Designing a nanobody against a Methanobacterium ThiamineS protein

How do you grip a surface where acidic side chains lie beside greasy ones? Carboxylates need water or polar partners, while hydrophobic groups favor burial. This site on the ThiamineS protein of Methanobacterium presents both, spread across strands, loops and a helix.

The target sequence is: MKINVKVGNNEDTVTISGEKTIKDLLESMEIAAETVVVKKNDYIVIDEEILEDGDSIEVIQVIYGG

The starting nanobody is: QVQLVESGGALVQPGGSLRLSCAASGFPVSDHVMRWYRQAPGKEREWVAGIYARSDFTSYEDSVKGRFTISRDDARNTVYLQMNSLKPEDTAVYYCAKLVRLGVTEEDIYWGQGTQVTVSS

Co-folded model of the target and the binder:
Amino acid sequence: MKINVKVGNNEDTVTISGEKTIKDLLESMEIAAETVVVKKNDYIVIDEEILEDGDSIEVIQVIYGG
Amino acid sequence: QVQLVESGGALVQPGGSLRLSCAASGFPVSDHVMRWYRQAPGKEREWVAGIYARSDFTSYEDSVKGRFTISRDDARNTVYLQMNSLKPEDTAVYYCAKLVRLGVTEEDIYWGQGTQVTVSS
Repeated sequence: MKINVKVGNNEDTVTISGEKTIKDLLESMEIAAETVVVKKNDYIVIDEEILEDGDSIEVIQVIYGG
Repeated sequence: QVQLVESGGALVQPGGSLRLSCAASGFPVSDHVMRWYRQAPGKEREWVAGIYARSDFTSYEDSVKGRFTISRDDARNTVYLQMNSLKPEDTAVYYCAKLVRLGVTEEDIYWGQGTQVTVSS
């Protein structure tokens, strides 16, 4: 599947195999889930939400940490 | 200490294939976002492909989709770029990169020395 992922100024089309969650995506980007709010298709979602083909994901950092 | 060493660049004919290697030391490649960039003579360095941490998640610049494949061998601590159906416009120095942080205003990037790929008839 392919999804669009925006984090700050970085925006990529990401290719993913198999069923994956927002949590899987955040881990792959080296982002702690507790430091962000995630929108899936403009709706705030929890990190257990399943990624679907064509999803538009925006990761909004709300806590800056090292 | 972080070190990236690219190899595998060569002169090839159009339509040919090459596999580039990026041997990393000082960190496990599996734990970090790794990317390939390229820089043609007189042009800015441009992103080509990426592989994400602890996953098989990948992304590609549009002009290389379907021709290039990024991959990783955790046991050898090495990132690869398989390049097929090469075109003269793919001629560039190819750089392996380790991202420190994704999505902040300026990305900190550790660069390798680069490997030259030349596609010419």

Every structure and outcome here is computed, and none has been confirmed by experiment. Residues are numbered sequentially along each chain, without an antibody scheme, and belong to the nanobody unless assigned to the target. Each variant is made from the working design, the best so far, and compared with it.

If we introduce V33G, A53G and T105L, should we expect improvement? V33 in CDR1 touches target M29 and makes a backbone hydrogen bond to target E30. A53 in CDR2 rests on target S28, bonding backbone to backbone, while T105 in CDR3 has no steady partner. No, expect a decline. The variant cannot be placed reliably, perhaps because the glycines remove packing surface and loosen the loops.

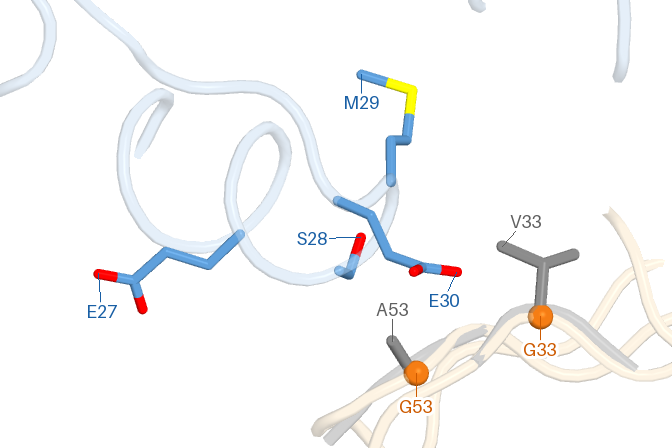
A53G and V33G overlaid on the earlier pose near target E27, S28, M29 and E30, with old side chains gray, new ones orange and target residues blue. Throughout, dashed lines are the polar contacts of just the one model drawn; the text counts only contacts that most of the models share.

Would you rate L99I with G103K as positive, negative or null for predicted affinity? In CDR3, L99 grazes target E30, and G103 grazes the target's V7 through N10. Strongly positive, by prediction, and this becomes the working design. I99 still only grazes, and K103 has no steady contact. Elsewhere, however, R101 gains a hydrogen bond to the target's M29 backbone, and R101 and V104 settle against target I31. H32 loses its packing on target E30, and R35 and Y52 lose their salt bridge and hydrogen bond to target D12. The pair probably helps by repositioning CDR3 over hydrophobic surface.

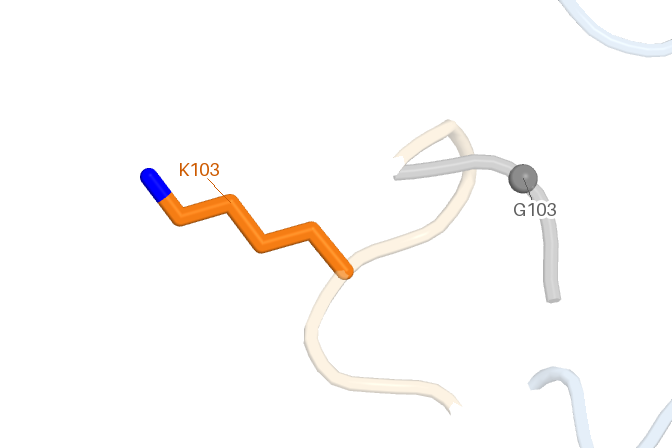
G103K, with the old binder overlaid on the new pose and no target residue near enough to draw.

Is predicted binding diminished in the variant with V33I and F57D? V33 makes its backbone bond to target E30, and F57 in CDR2 covers target V14, I16, K20, D24, L25 and S28. Yes, greatly diminished, and no dependable pose emerges. A carboxylate may be poorly suited to that partly greasy, partly acidic patch.

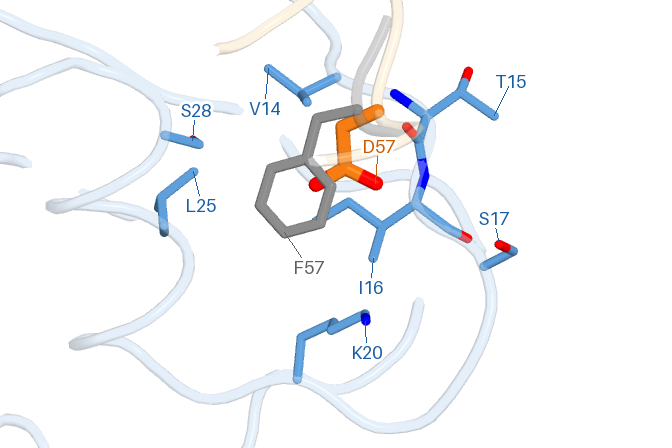
F57D overlaid on the earlier pose, near target V14, I16, K20, L25 and S28.

Should we expect a better binder from A53Q and F57M? A53 lies against target S28 and E30, and F57 fills the patch around target I16 and L25. No, expect a steep decline. There is no trustworthy structure to explain it, although glutamine could crowd the close backbone approach that alanine allows.

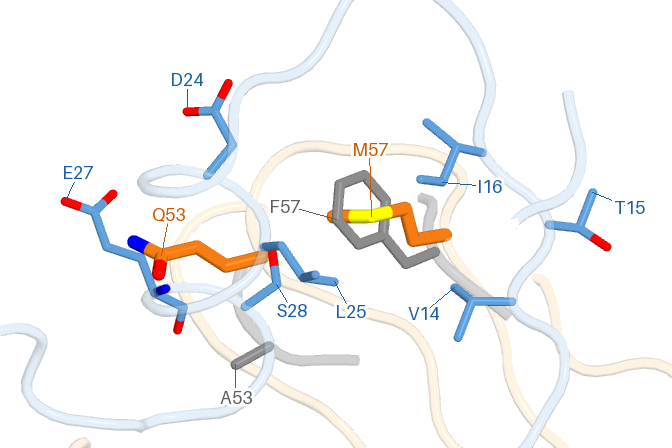
F57M and A53Q near target V14, I16, L25, E27 and S28.

Are V33I, Y52F and V104L together likely to be positive, negative or null? V33 bonds to target E30, Y52 in CDR2 leans on target V14, S28 and M29, and V104 nestles among target I31, V36 and Q61. Strongly negative for predicted affinity, with the binding mode unresolved. The substitutions look conservative, but a missing hydroxyl or a reshaped branch may matter in a close fit.

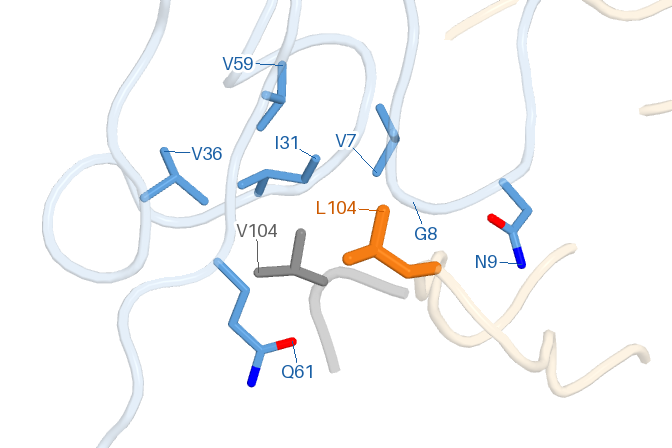
V104L overlaid on the earlier pose, near target V7, I31, V36, V59 and Q61.

Does the variant with D31H, V33T and V104I lose predicted binding? D31 in CDR1 brushes target E30, V33 bonds to that same residue, and V104 contacts target I31, V36 and Q61. Yes, it loses a great deal, and the complex is uncertain. Both variants that enlarge V104 fare badly, hinting at limited room, though both also alter position 33.

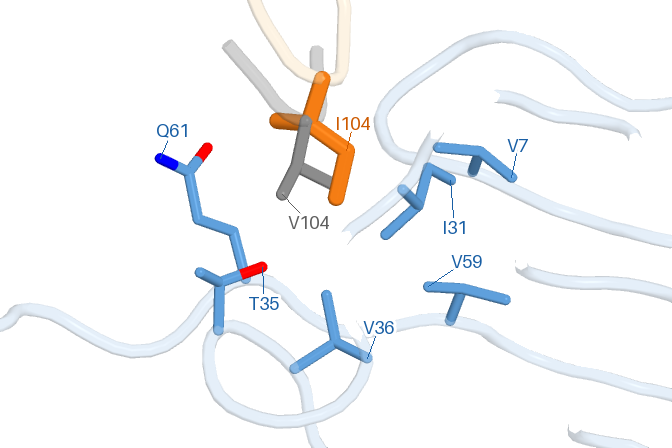
V104I among target V7, I31, T35, V36, V59 and Q61.

If we introduce V33I, F57S and D108K, should the binder improve? V33 bonds to target E30, F57 spans the patch from target V14 to S28, and D108 in CDR3 has no regular contact. Yes, improvement is expected, and all three enter the working design. I33 packs against target M29 and E30. S57 touches target I16 and hydrogen bonds to target E19 and the target's S17 backbone. S55 also bonds to target E19, R101 gains contact with target E30, and D56 releases target S17. K108 finds no steady partner. Small hydroxyl side chains seem to suit this acidic loop, offsetting the lost ring. V33I also appears in earlier losing variants, a reminder that a group's result need not apply to each member.

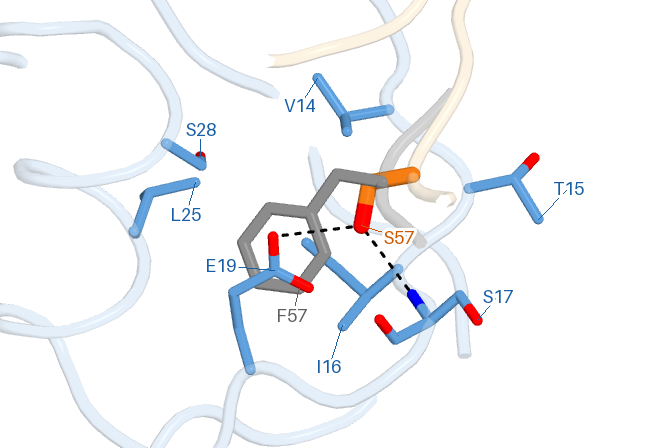
F57S beside target V14, I16, S17, E19 and L25.

How would you rate T58H with I99K: positive, negative or null? T58 in CDR2 pairs its backbone with that of target T15, and I99 skims target E30. Strongly negative for predicted affinity. H58 keeps the backbone bond and adds packing on target T15, while K99 remains marginal. However, S55 loses target E19, and S57 loses target I16 and S17. The added contact apparently cannot repay the disturbance to its neighbors.

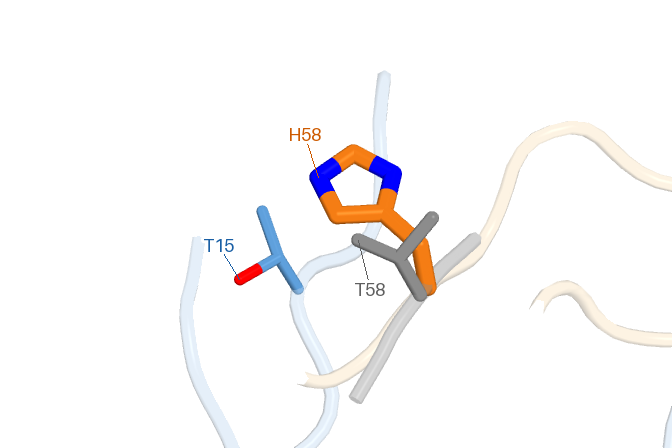
T58H beside target T15.

Is predicted binding diminished by D31L, I33V and S57F? D31 brushes target E30, I33 rests on target M29 and E30, and S57 engages target I16, S17 and E19. Yes, diminished. L31 stays peripheral, V33 recovers its backbone bond and F57 its broad patch, but S55 lets go of target E19. The restored contacts seem worth less than those they replace.

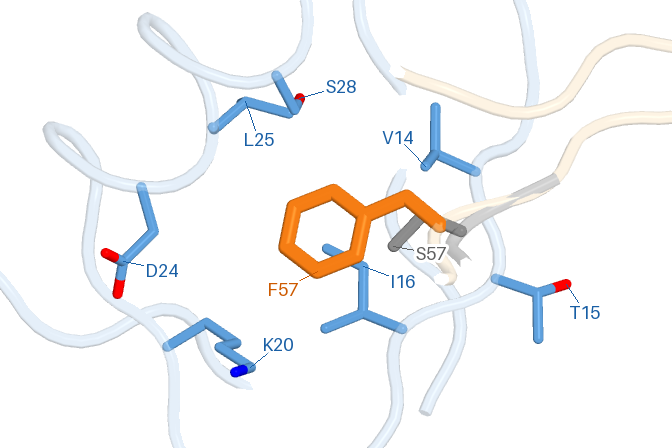
S57F near target V14, I16, K20, D24, L25 and S28.

Would you expect H32N, I33K and Y52L to improve the binder? H32 in CDR1 just reaches target E30, I33 covers target M29 and E30, and Y52 meets target V14, S28 and M29. No, expect a large decline, with no convincing pose. Lysine near a glutamate looks attractive, but losing hydrophobic cover over target M29 may cost more.

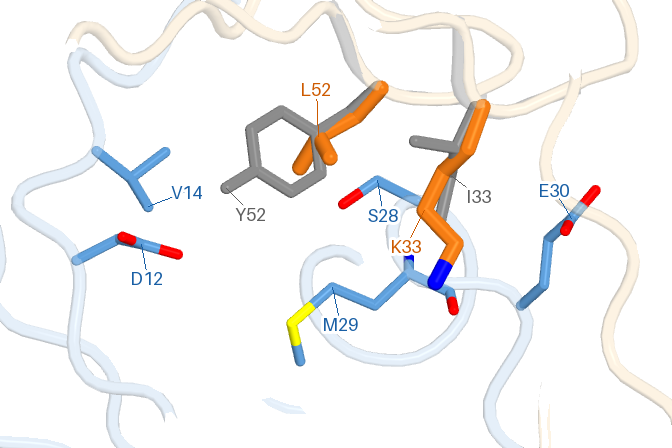
Y52L and I33K overlaid on the earlier pose, near target D12, V14, S28, M29 and E30.

Is the combination of I33V, K103S and K108D positive, negative or null? I33 contacts target M29 and E30, K103 lightly touches target Q61 and Y64, and K108 has no steady partner. Strongly negative for predicted affinity. V33 keeps target M29 and regains its backbone bond, S103 grazes target Q61, and D108 stays unengaged. Meanwhile, S55 and S57 lose their hydrogen bonds to the target. A more negative binder may suit this acidic target less well, though the local contacts do not explain the change in CDR2.

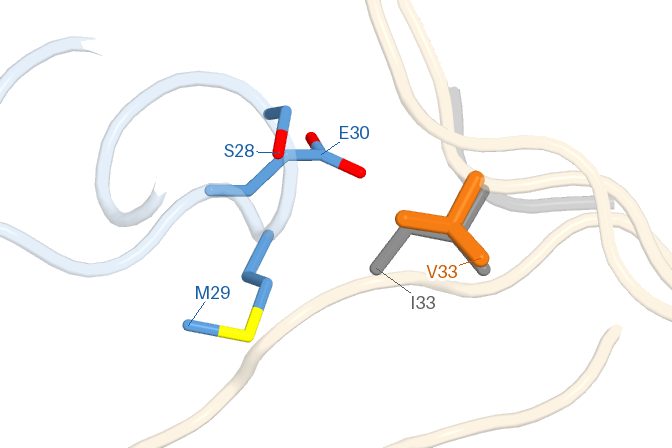
I33V beside target S28, M29 and E30.

Does predicted binding weaken with Y52I, A53S and R101V? Y52 sits on target V14, S28 and M29, and A53 on target S28 and E30. R101 bonds to the target's M29 backbone and lies along target E30 and I31. Yes, it weakens sharply, leaving no reliable arrangement. Valine lacks arginine's reach and side-chain hydrogen bond donors, but either CDR2 substitution could also contribute.

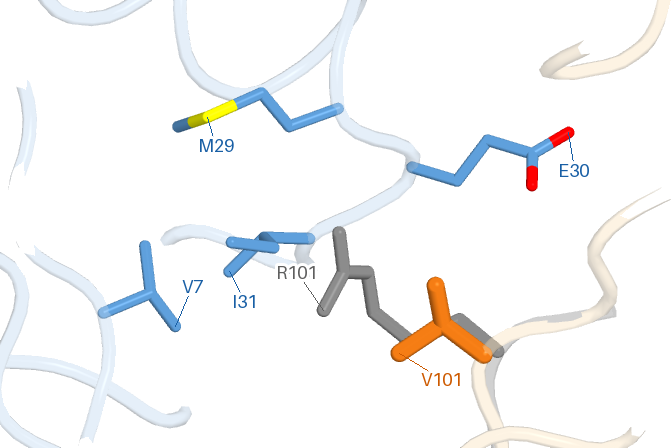
R101V overlaid on the earlier pose, near target V7, M29, E30 and I31.

If we make S55N, S57R and T105S, should we expect a gain? Both serines bond to target E19, S57 also meets target I16 and S17, and T105 skims target V7, G8 and Q61. No, expect a large loss, with the placement uncertain. Arginine could in principle pair with target E19, but the longer side chains may not reproduce the serines' geometry.

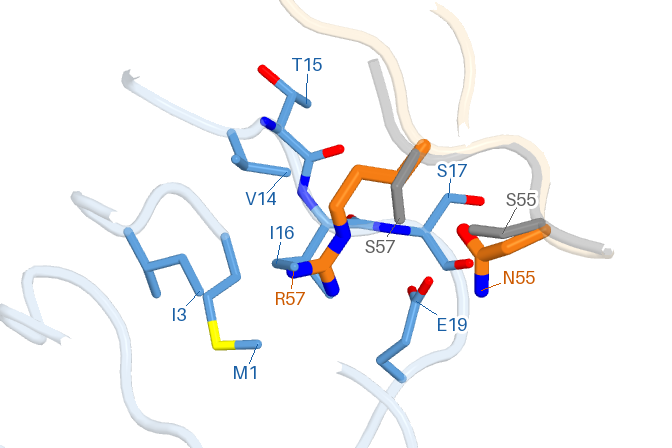
S57R and S55N overlaid on the earlier pose, near target T15, I16, S17 and E19.

Where do I33V, S57F and K103G fall: positive, negative or null? I33 lies on target M29 and E30, S57 holds the loop around target E19, and K103 brushes target Q61 and Y64. Strongly negative, by prediction. V33 touches target M29 and bonds to target E30, F57 reclaims its patch, and G103 has no steady contact. D56 regains target S17, but S55 loses target E19 and R101 loses target E30. These reversions probably undo much of the earlier progress.

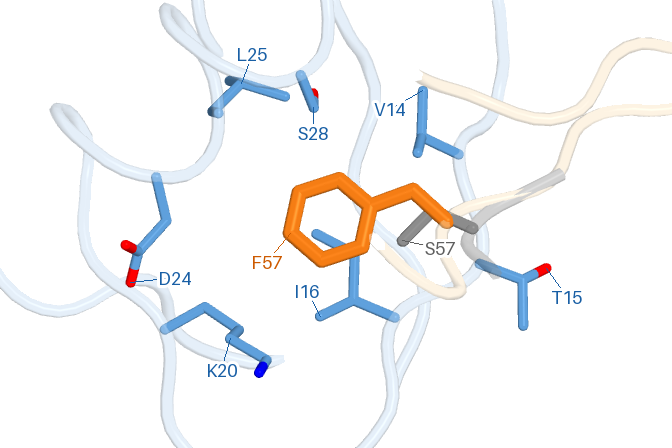
S57F with target V14, I16, K20, D24, L25 and S28.

Is predicted binding reduced in the variant with D31H and V104H? D31 grazes target E30, while V104 sits among target I31, V36 and Q61. Yes, greatly reduced, and no pose is credible. A larger, polar ring plausibly fits that hydrophobic spot poorly, though D31H may share the blame.

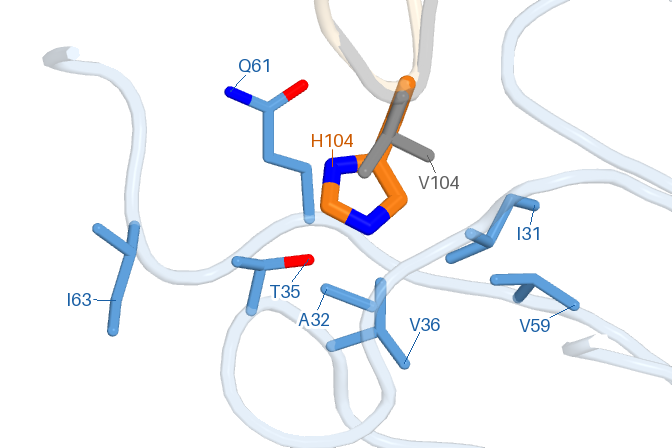
V104H overlaid on the earlier pose, near target I31, T35, V36, V59 and Q61.

Should D31G and R54S improve the binder? D31 has only its glancing contact with target E30, and R54 in CDR2 bonds to the target's E27 backbone. No, expect a steep decline. G31 remains marginal and S54 merely brushes target S28, while S55 loses target E19 and S57 loses target I16 and S17. Arginine's reach to the helix may steady the rest of CDR2.

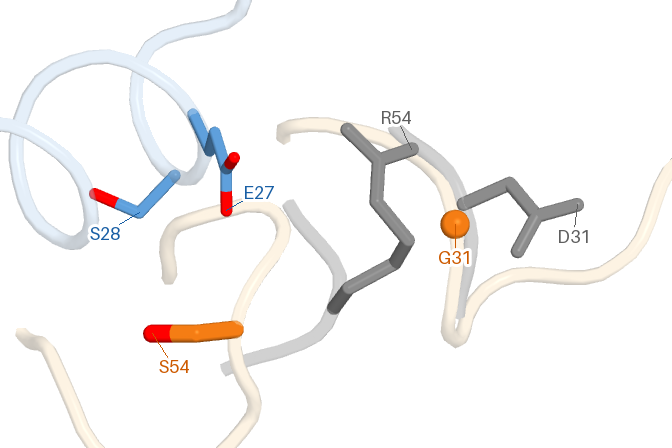
R54S and D31G with target E27 and S28.

Would you call S55G with S57Y positive, negative or null? Both serines bond to target E19, and S57 also engages target I16 and S17. Strongly negative for predicted affinity. G55 has no lasting contact, and Y57 covers target V14, I16, K20, L25 and S28. I33 and A53 stop packing against target E30, although I33 gains a backbone bond to it. Again, aromatic coverage seems not to replace the polar network.

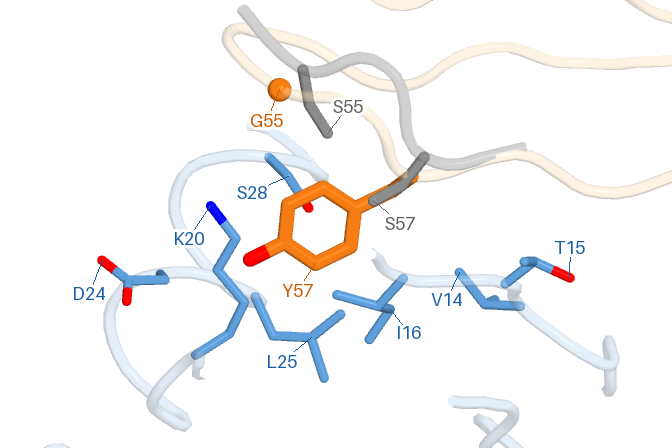
S57Y and S55G near target V14, I16, K20, L25 and S28.

Is predicted binding diminished with S57F and K103G? S57 contacts target I16, S17 and E19, and K103 skims target Q61 and Y64. Yes, diminished. F57 returns to its patch, G103 has no steady partner, and S55 loses target E19. The decline is smaller than when I33V accompanies this same pair, suggesting that isoleucine's extra bulk helps in this setting.

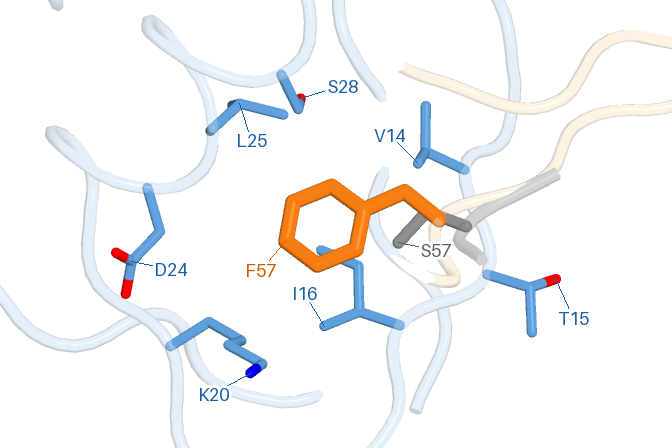
S57F beside target V14, T15, I16, D24, L25 and S28.

The best design overall carries V33I, F57S, L99I, G103K and D108K. It is predicted to bind far better than the start, with moderate confidence in the modelled interface.

Its sequence is: QVQLVESGGALVQPGGSLRLSCAASGFPVSDHIMRWYRQAPGKEREWVAGIYARSDSTSYEDSVKGRFTISRDDARNTVYLQMNSLKPEDTAVYYCAKIVRLKVTEEKIYWGQGTQVTVSS

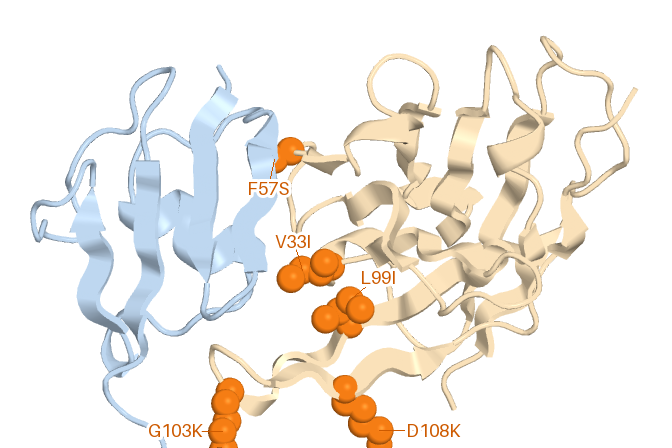
The whole final complex, with the target pale blue, the binder pale orange and side chains that differ from the start as orange spheres.

What does this target want? The predictions favor a CDR2 anchored by backbone bonds from A53 to target S28 and from T58 to target T15, with the long R54 reaching the target's E27 backbone. They favor small hydroxyl side chains at 55 and 57 facing target E19. Around target M29 and I31, they favor cover from a branched I33, an aromatic Y52, a long, hydrogen-bonding R101 and a compact V104, while framework W47 rests on target D12. I99, K103 and K108 accompany the gains with little direct contact, so any benefit is probably indirect.

The predictions disfavor variants that enlarge 53 or 104, replace Y52, shorten R54 or R101, or trade the serines at 55 and 57 for bulky or charged groups. Because these substitutions come in combinations, each preference is a guide rather than a rule for a single position.